The target is the PUA domain-containing protein from Archaea, and the sequence used here may be one domain of it.

Target sequence: MPKDDSLLTAAETMANEWSVRKRRPVRRKHIAPLLKRLEVDLAIDLNVDGAFLEMAEYGPWSMVFVDRTPLVFELVDEDDERRVFLTLRGFLGHMDAMKWVEVDHGAIPFLMNGADCMVAGVHASEPSVKAGDLVWIRDMTHKRPLALGWAMDDGEIMVEKTKGKGIKTVHWVGDELWEME

Starting binder, a 92-residue minibinder: SLLEKLFNDLDNDEEIKKLSDKIKKKIKERVKLGVEYLKTGSEEIMEEIAKAFYKIRLMAGKKGREKIKKILYNVMKKVFKEVKEEEEKENQ

Predicted structure:
């Protein structure tokens, strides 16, 4: 049996389907369009003044590292449209962002396993949430980021439904991206 | 006790039996944390749960990752059910 320290070896590298590639420093003007998308879509101001900025590829995603922490990603959706969002570590600094969905206490251990979010666990939704949006999931008590993914229903419908999947999870606290570095 | 019942169920589960002893030990630690989290809502325990899931997936390797996710999902369903039932008995 390998020791915990040896989990950072070949097994971890081979087990991670996606890896960080083409990581390089960039200037603020290079990421300015992404910052504008975050402002428009999430109503946040991601202040990167004085920060060390990098971009990289992570599977099919593009990512922005701010002071060596991955805070922003960009992907192409099923309609070939580019989407820009924060990572969960990014949401830790912007918990007033739009596009949130709140879940009750009982849902959290399932989300930490990477499960899709079932509507039965949904307590509330930010009013602008629509089916097809990227949304972030937070606990109802402390408002802490838990997971994020694709909304399968409008927010008000998710709150009213009692059965079925509400959000298809793509990134969660405890996944490879969360544990990066 | 609740944990004793849950651990006995794990020891007798045919898919869990096939896992290495190290992984089975981590699953039991995860179950204990899950029970405590469902009862308390502690943020510190939430972070420990996330780390435990990550470590279990690493130990399972690339080929075992999807199977271990399914196993853990079913384990957490059982934990949730047992904690809910225990709380209902205590409230009667």
């Amino acid at each position: 049996m390998p020791k915990d320290d040896s989990l950072l070896t070949a097994a971890e590298t081979m087990a991670n389907e996606w890896s960080v590639r083409k990581r390089r420093p960039v200037r603020r003007k290079h990421i300015a369009p992404l910052l504008k998308r975050l402002e428009v879509d999430l109503a946040i101001d991601l202040n990167v003044d004085g920060a060390f900025l990098e971009m990289a590829e992570y599977g099919p995603w593009s990512m922005v590292f701010v002071d060596r922490t991955p805070l922003v990603f960009e992907l192409v959706d099923e309609d070939d449209e580019r989407r820009v969002f924060l990572t969960l570590r990014g949401f830790l600094g912007h918990m007033d962002a739009m596009k949130w969905v709140e879940v009750d206490h009982g849902a959290i251990p399932f989300l930490m396993n990477g499960a899709d979010c079932m509507v039965a666990g949904v307590h509330a939704s930010e009013p602008s949430v629509k089916a097809g949006d990227l949304v972030w999931i937070r606990d109802m008590t402390h408002k802490r980021p838990l997971a994020l993914g694709w909304a399968m229903d409008d927010g008000e419908i998710m709150v009213e439904k009692t059965k079925g999947k509400g959000i298809k999870t793509v990134h969660w606290v405890g996944d490879e991206l969360w544990e990066m570095e | 006790s609740l944990l004793e019942k849950l651990f006995n169920d794990l020891d007798n589960d045919e898919e869990i039996k096939k896992l290495s002893d190290k992984i089975k030990k981590k699953i039991k630690e995860r179950v204990k944390l899950g029970v405590e989290y469902l009862k308390t809502g502690s943020e510190e325990i939430m972070e420990e749960i996330a780390k435990a899931f990550y470590k279990i997936r690493l130990m399972a390797g690339k080929k075992g990752r999807e199977k271990i996710k399914k196993i853990l999902y079913n384990v957490m369903k059982k934990v949730f059910k047992e904690v809910k039932e225990e709380e209902e008995k205590e409230n009667q």

None of the binders described here was made or tested in a laboratory; the structures and the effects on binding are all computed predictions.

The first round made two changes on helix 5 of the binder, Lys62Asn and Met76Tyr. The pair was predicted to bind much more weakly than the starting design, which was kept. In that design Lys62 formed a salt bridge with the target's Glu17 and also lay against its Met14, while Met76 sat against the target's Pro109 and Phe110. The model could not place the variant reliably, so its new contacts can't be read. Asparagine carries no charge and could not have kept the salt bridge, which may have contributed, but the two changes were not separated.

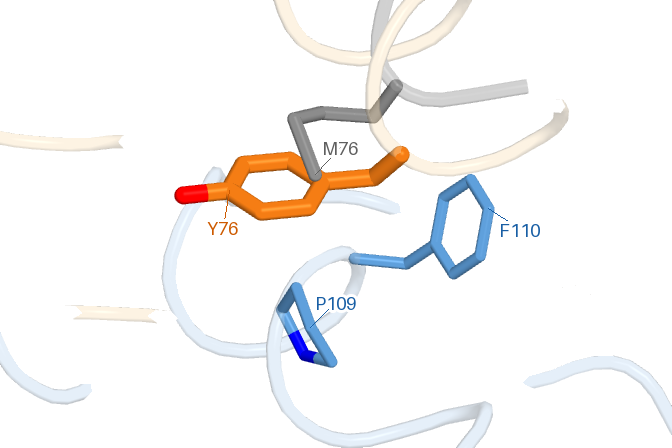
Met76Tyr on the binder, with the old side chain in gray, the new one in orange, and the target's Pro109 and Phe110 in blue. The close-ups each come from a single predicted structure, whose polar contacts are dashed; the description keeps to bonds found in a majority of the models.

The next round returned to the same helix 5 position with a single change, Met76Asn. Predicted binding was greatly improved, and this became the best design so far. Asn76 still rested against the target's Pro109 and Phe110, as the methionine had, but its side chain also hydrogen-bonded to the backbone of Pro109. A polar side chain can make such a bond and methionine's is poorly suited to it, which probably explains much of the gain. Nearby, Ala50 picked up a contact with the target's Met112, while Lys62 lost its packing against Glu17.

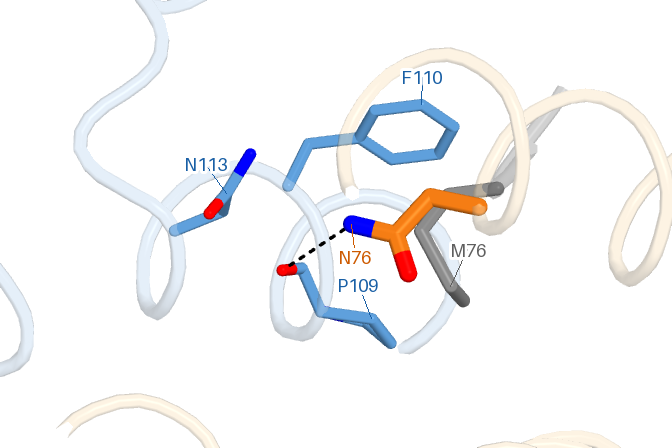
Met76Asn on the binder, shown with the target's Pro109, Phe110 and Asn113.

Glu47Thr on helix 4 was then combined with Phe80Ile on helix 5. The double variant was predicted to bind much more weakly, and the Asn76 design stayed in place. Glu47 had formed a salt bridge with the target's Arg144; Thr47 made no lasting contact with the target. At position 80, the phenylalanine had sat against Gly106 of the target, whereas the isoleucine leaned on Phe110 instead. Losing a charge opposite an arginine is a plausible part of the cost, though the share due to Phe80Ile is unknown.

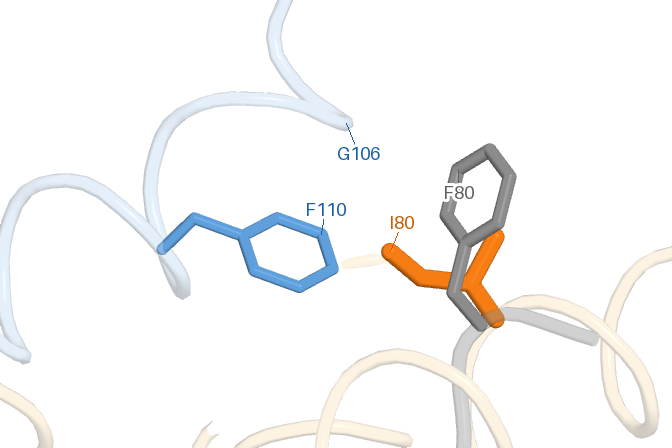
Phe80Ile on the binder, shown with the target's Gly106 and Phe110.

The following round paired Phe53His on helix 4 with Asn76Ile on helix 5. Binding was again predicted to be much weaker, so neither change was kept. His53 looked well placed: it still lay against the target's Met112 and Asn113, and it added side-chain hydrogen bonds to the backbone of Met112 and to Asn113. Ile76 kept the contacts with Pro109 and Phe110 and also reached Asn113, but it lost the hydrogen bond to the backbone of Pro109, which a hydrocarbon side chain cannot make. That loss is the likelier weakness. Elsewhere, Arg57 lost its hydrogen bond to the backbone of the target's Gly174, while Arg30 gained one to the backbone of Pro109.

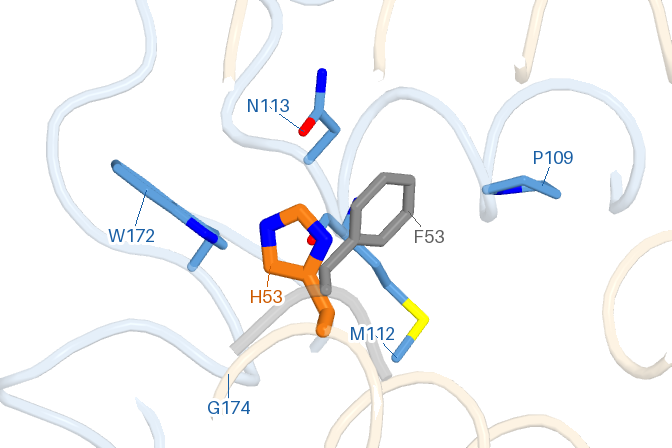
Phe53His on the binder, shown with the target's Pro109, Met112, Asn113, Trp172 and Gly174.

Three changes came together next: Arg30Val on helix 3, Phe53Gln on helix 4 and Lys69Asn on helix 5. The triple variant was predicted to bind much more weakly than the best design so far. Arg30 had made only slight contact with the target's Pro109, and Val30 made none that lasted. Gln53 hydrogen-bonded to the backbone of Met112 but gave up the phenylalanine's packing against Met112 and Asn113. Lys69 had used its side chain to hydrogen-bond to the backbone of the target's Gly114; the shorter Asn69 lost that, keeping only the bond from its own backbone to Asn113. Arg57 also lost its salt bridge with Glu176. Less reach at position 69 may have mattered, but the three effects can't be told apart.

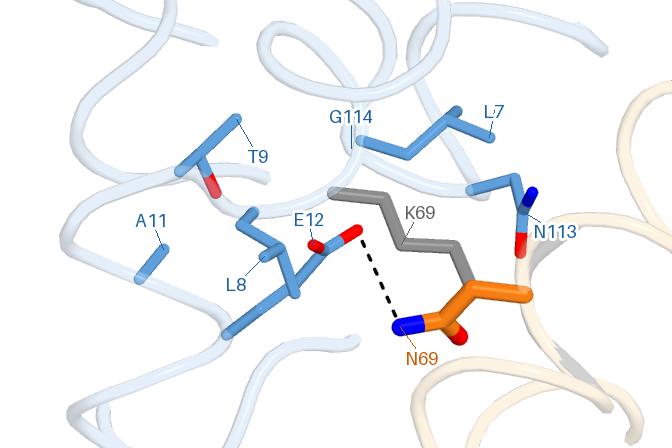
Lys69Asn on the binder, shown with the target's Leu7, Leu8, Thr9, Ala11, Glu12, Asn113 and Gly114.

Glu43Asp on helix 4 and Asn76Gly on helix 5 made up the next round. Predicted binding was much reduced, and the best design so far was unchanged. Glu43 had rested against the target's His142 and Arg144, and Asn76 had held the backbone of Pro109. The model gave no trustworthy placement for this variant, so nothing can be said about its actual contacts. Glycine has no side chain with which to replace asparagine's hydrogen bond, which offers one likely reason. Aspartate keeps the negative charge of glutamate but is shorter, and its effect was not isolated.

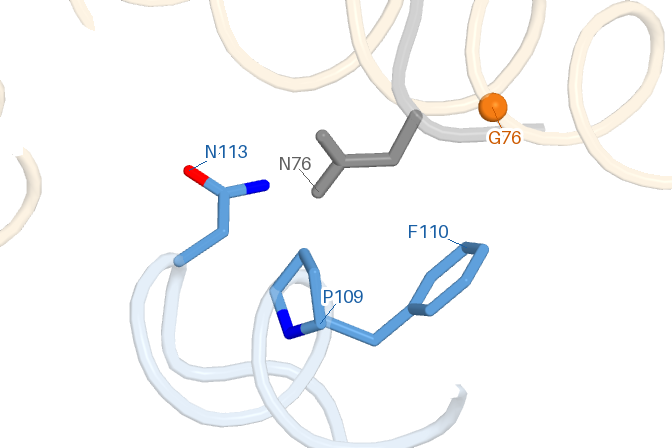
Asn76Gly, with the variant laid onto the earlier design's pose, shown with the target's Pro109, Phe110 and Asn113.

Two neighbors on helix 4 changed in the next round, Phe53Ser and Tyr54His. Predicted binding was essentially unchanged, and the pair was not carried forward. Ser53 only grazed the target's Met112, where the phenylalanine had covered both Met112 and Asn113. His54, by contrast, kept the tyrosine's contacts with Glu176 and Glu179 and added a side-chain hydrogen bond to the backbone of Gly174. A loss at one position may have been offset by a gain at the other, though the pair alone can't prove it.

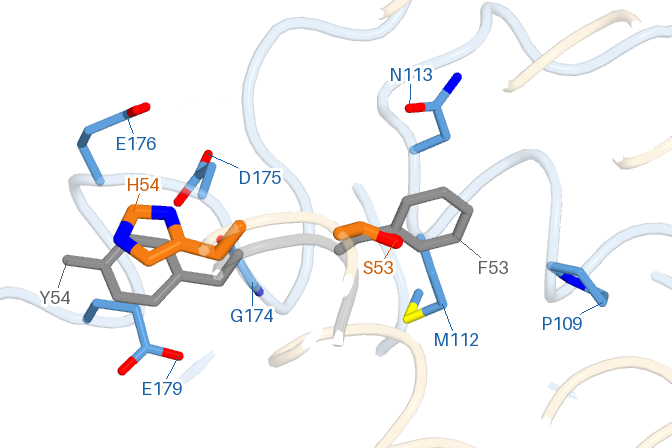
Phe53Ser and Tyr54His on the binder, shown with the target's Pro109, Met112, Asn113, Gly174, Asp175, Glu176 and Glu179.

Phe53Tyr on helix 4 was next tried with Lys77Ser on helix 5. This combination was predicted to bind much more weakly and was set aside. Tyr53 kept its contact with the target's Asn113 but lost the one with Met112. Ser77 still touched Phe110, as the lysine had, and Glu43 no longer reached His142. Serine is smaller than lysine and can cover less of a phenylalanine ring, so position 77 may have carried some of the loss. The contacts alone do not account for its size.

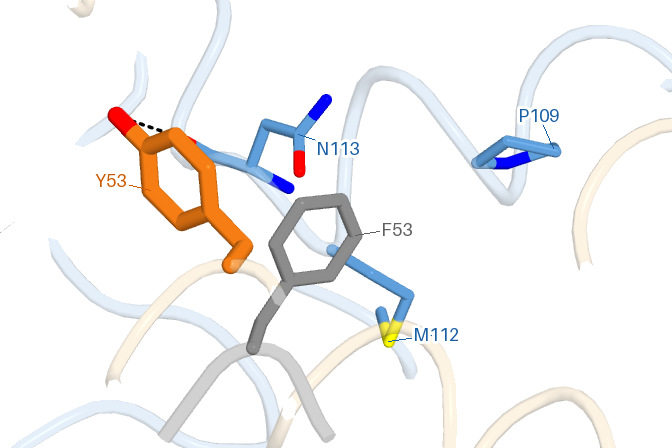
Phe53Tyr on the binder, shown with the target's Pro109, Met112 and Asn113.

The next pair was Ile49Lys on helix 4 and Leu72Tyr on helix 5. It was predicted to bind much more weakly, and the whole binder shifted on the target. Ile49 had sat firmly against the target's Met112; Lys49 made only slight contact there. Position 72 brushed Asn113 both before and after. With the shift, Ala50 and Phe53 also lost Met112, and Met46 lost Leu146. A charged side chain is a poor match for methionine, which could have helped push the helix away, although Leu72Tyr can't be excluded as a cause.

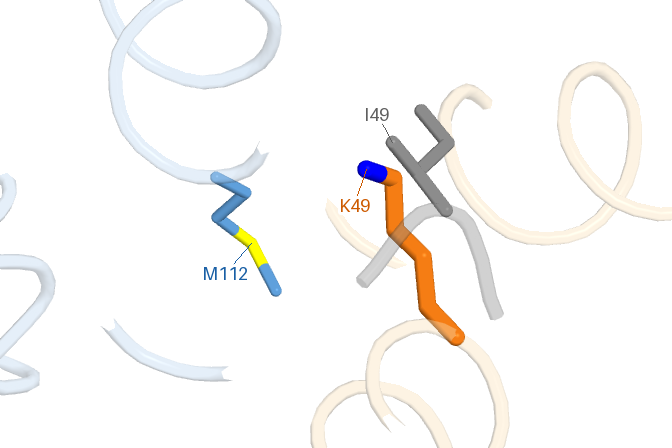
Ile49Lys on the binder, shown with the target's Met112.

Tyr54Leu, on helix 4, was tested alone. Predicted binding was much reduced, and the tyrosine stayed. Tyr54 had lain against the target's Glu176 and Glu179, and Leu54 kept only Glu179. Arg30 gained a hydrogen bond to the backbone of Pro109, evidently without making up the difference. Here the loss belongs to a single change, and a likely reason is that leucine is smaller than tyrosine and has no polar group to offer this acidic patch.

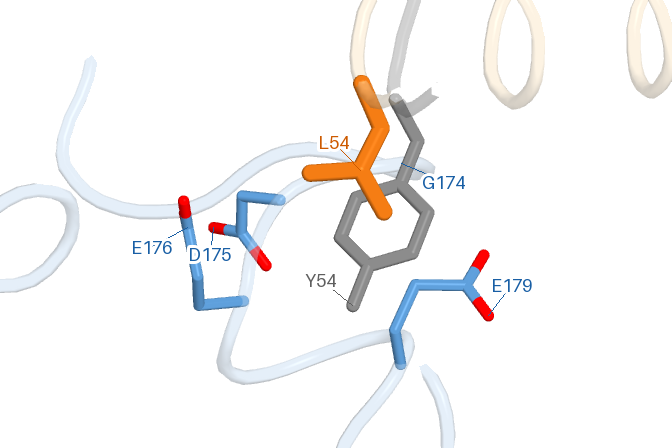
Tyr54Leu on the binder, shown with the target's Gly174, Asp175, Glu176 and Glu179.

Tyr37Ile on helix 3 was then joined to Phe53Tyr on helix 4. The pair was predicted to bind more tightly, and it became the best design so far. Tyr37 had touched the target's His105, Ile108 and Pro109; Ile37 gave up His105 but held the other two. Tyr53 again rested on Asn113 without Met112. Leu38 gained contact with Pro109, and Met46 exchanged Leu146 for Asp139. A compact, greasy isoleucine suits Ile108 and Pro109, which may explain part of the gain. Phe53Tyr had also appeared in a much weaker pair, so its own effect remains open.

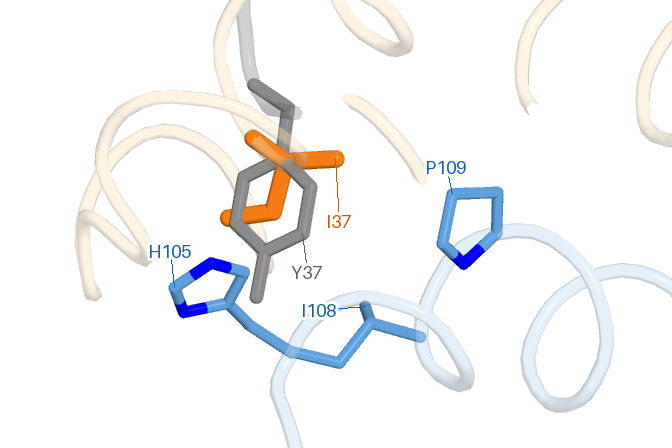
Tyr37Ile on the binder, shown with the target's His105, Ile108 and Pro109.

A single change on helix 4 followed, Ala50Gly. Predicted binding was unchanged, and the alanine was kept for the time being. Ala50 had rested against the target's Val173, while Gly50 made only light contact with Met112, Val173 and Gly174. Other residues gained: Glu47 hydrogen-bonded to the target's Trp178, and Lys51 formed a salt bridge with Glu179. Those new contacts may have balanced the loss of alanine's small nonpolar surface.

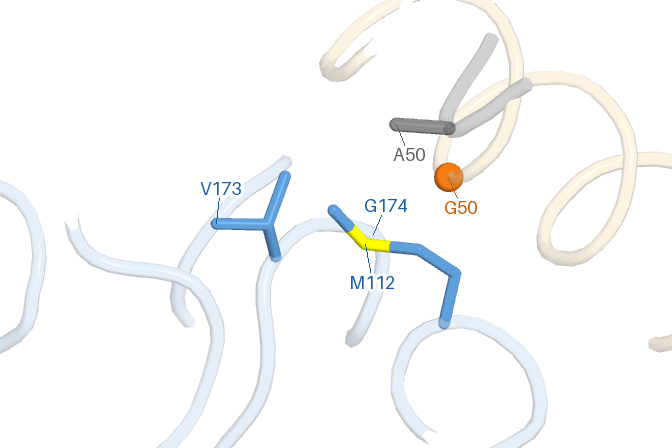
Ala50Gly on the binder, shown with the target's Met112, Val173 and Gly174.

Arg30Gln on helix 3 and Lys77Leu on helix 5 came next. Together they were predicted to bind more tightly, and both were carried forward. Arg30 had been hydrogen-bonding to the backbone of the target's Pro109, and Gln30 made no lasting contact, so that bond seems dispensable. Leu77 stayed against Phe110, where the lysine had been. A nonpolar side chain is a more natural partner for an aromatic ring in this spot, and that is the more likely source of the gain, though the changes were not tried separately.

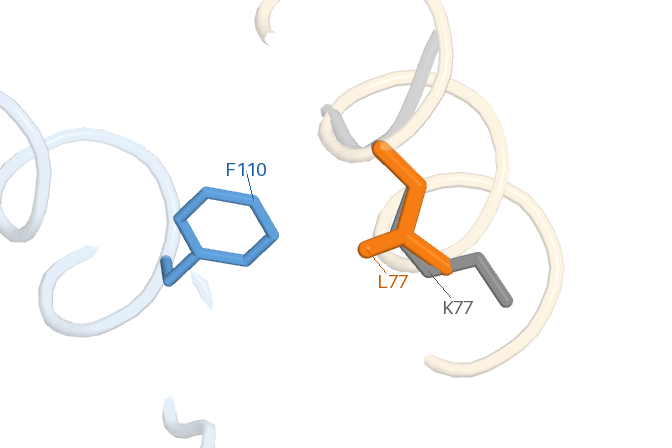
Lys77Leu on the binder, shown with the target's Phe110.

Three changes on helix 4 were then made together: Ala50Gly, Lys51Arg and Tyr53His. Predicted binding was improved, giving a new best design. Arg51 formed a salt bridge with the target's Glu179, where Lys51 had made no steady contact. His53 kept Met112 and Asn113 but lost the tyrosine's contacts with Pro109, including a hydrogen bond to its backbone. Gly50 touched the target only lightly, while Glu47 now reached Val173 and hydrogen-bonded to Trp178. The opposite charges of Arg51 and Glu179 offer a reasonable explanation, but the credit belongs to the set.

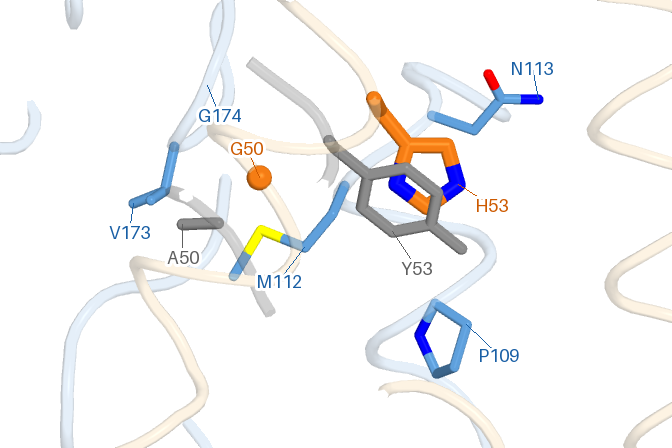
Ala50Gly and Tyr53His on the binder, shown with the target's Pro109, Met112, Asn113, Val173 and Gly174.

The round after that combined Ile37Val on helix 3 with Ile49Asp on helix 4. The variant was predicted to bind more weakly, and neither change was kept. Val37 held the same two target residues as the isoleucine, Ile108 and Pro109. Asp49 only skimmed Pro109 and Met112, where Ile49 had been firmly seated on Met112. Glu47 also lost its contacts with Val173 and its hydrogen bond to Trp178. A negative charge beside a nonpolar methionine is the likelier problem, since position 37 barely changed its contacts.

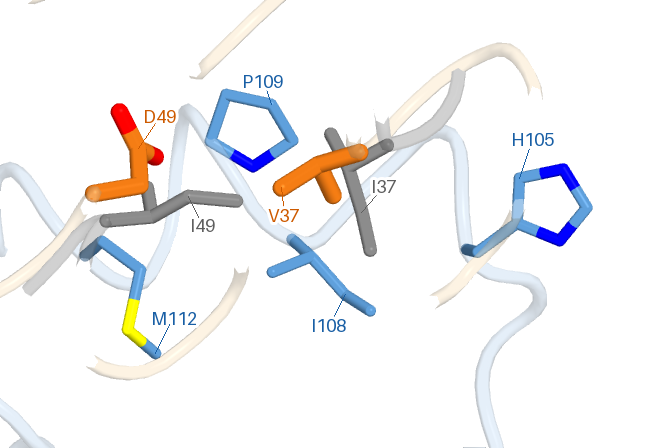
Ile37Val and Ile49Asp on the binder, shown with the target's His105, Ile108, Pro109 and Met112.

That left the design with Gly50, Arg51 and His53 as the best overall. It also carries Gln30, Ile37, Asn76 and Leu77, and it is predicted to bind much more tightly than the starting design.

Final binder sequence: SLLEKLFNDLDNDEEIKKLSDKIKKKIKEQVKLGVEILKTGSEEIMEEIGRAHYKIRLMAGKKGREKIKKILYNVNLKVFKEVKEEEEKENQ

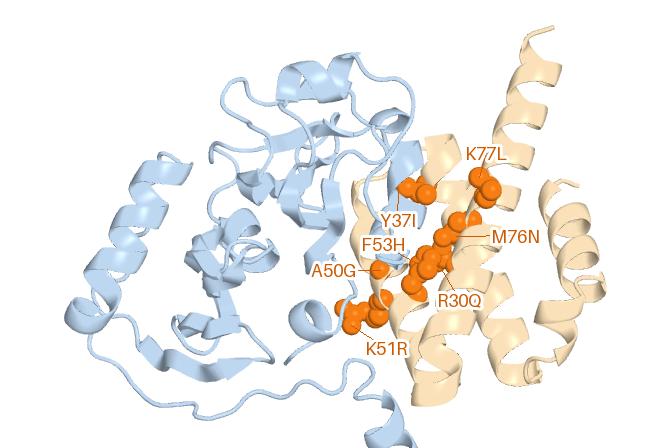
The whole final complex, with the target in pale blue, the binder in pale orange, and the side chains that differ from the starting design as orange spheres.

The predictions favor a binder that gives this target three kinds of surface. Around the target's Pro109 and Phe110, position 76 wants asparagine, whose side chain can reach the backbone of Pro109. Methionine was much weaker there, and tyrosine, isoleucine and glycine all appeared in losing pairs. Position 77 seems to favor leucine against Phe110, and position 37 a small aliphatic residue against Ile108 and Pro109. Position 49 should stay nonpolar to face Met112, as both charged replacements came in weaker variants.

Near the target's Glu176 and Glu179, position 54 needs tyrosine rather than leucine; histidine may also serve. Arginine suits position 51, and Arg57, never varied, bridges to Glu176. Glutamates at 43 and 47 are worth keeping near Arg144 and Trp178, though their replacements were tested only in pairs. Position 53 is more forgiving, with tyrosine and histidine each found in both stronger and weaker combinations, and position 50 accepts alanine or glycine. What to avoid, on these predictions, is a charge facing Met112, a side chain at 76 that cannot hydrogen-bond to Pro109, and the loss of the tyrosine at 54 to a plain hydrocarbon.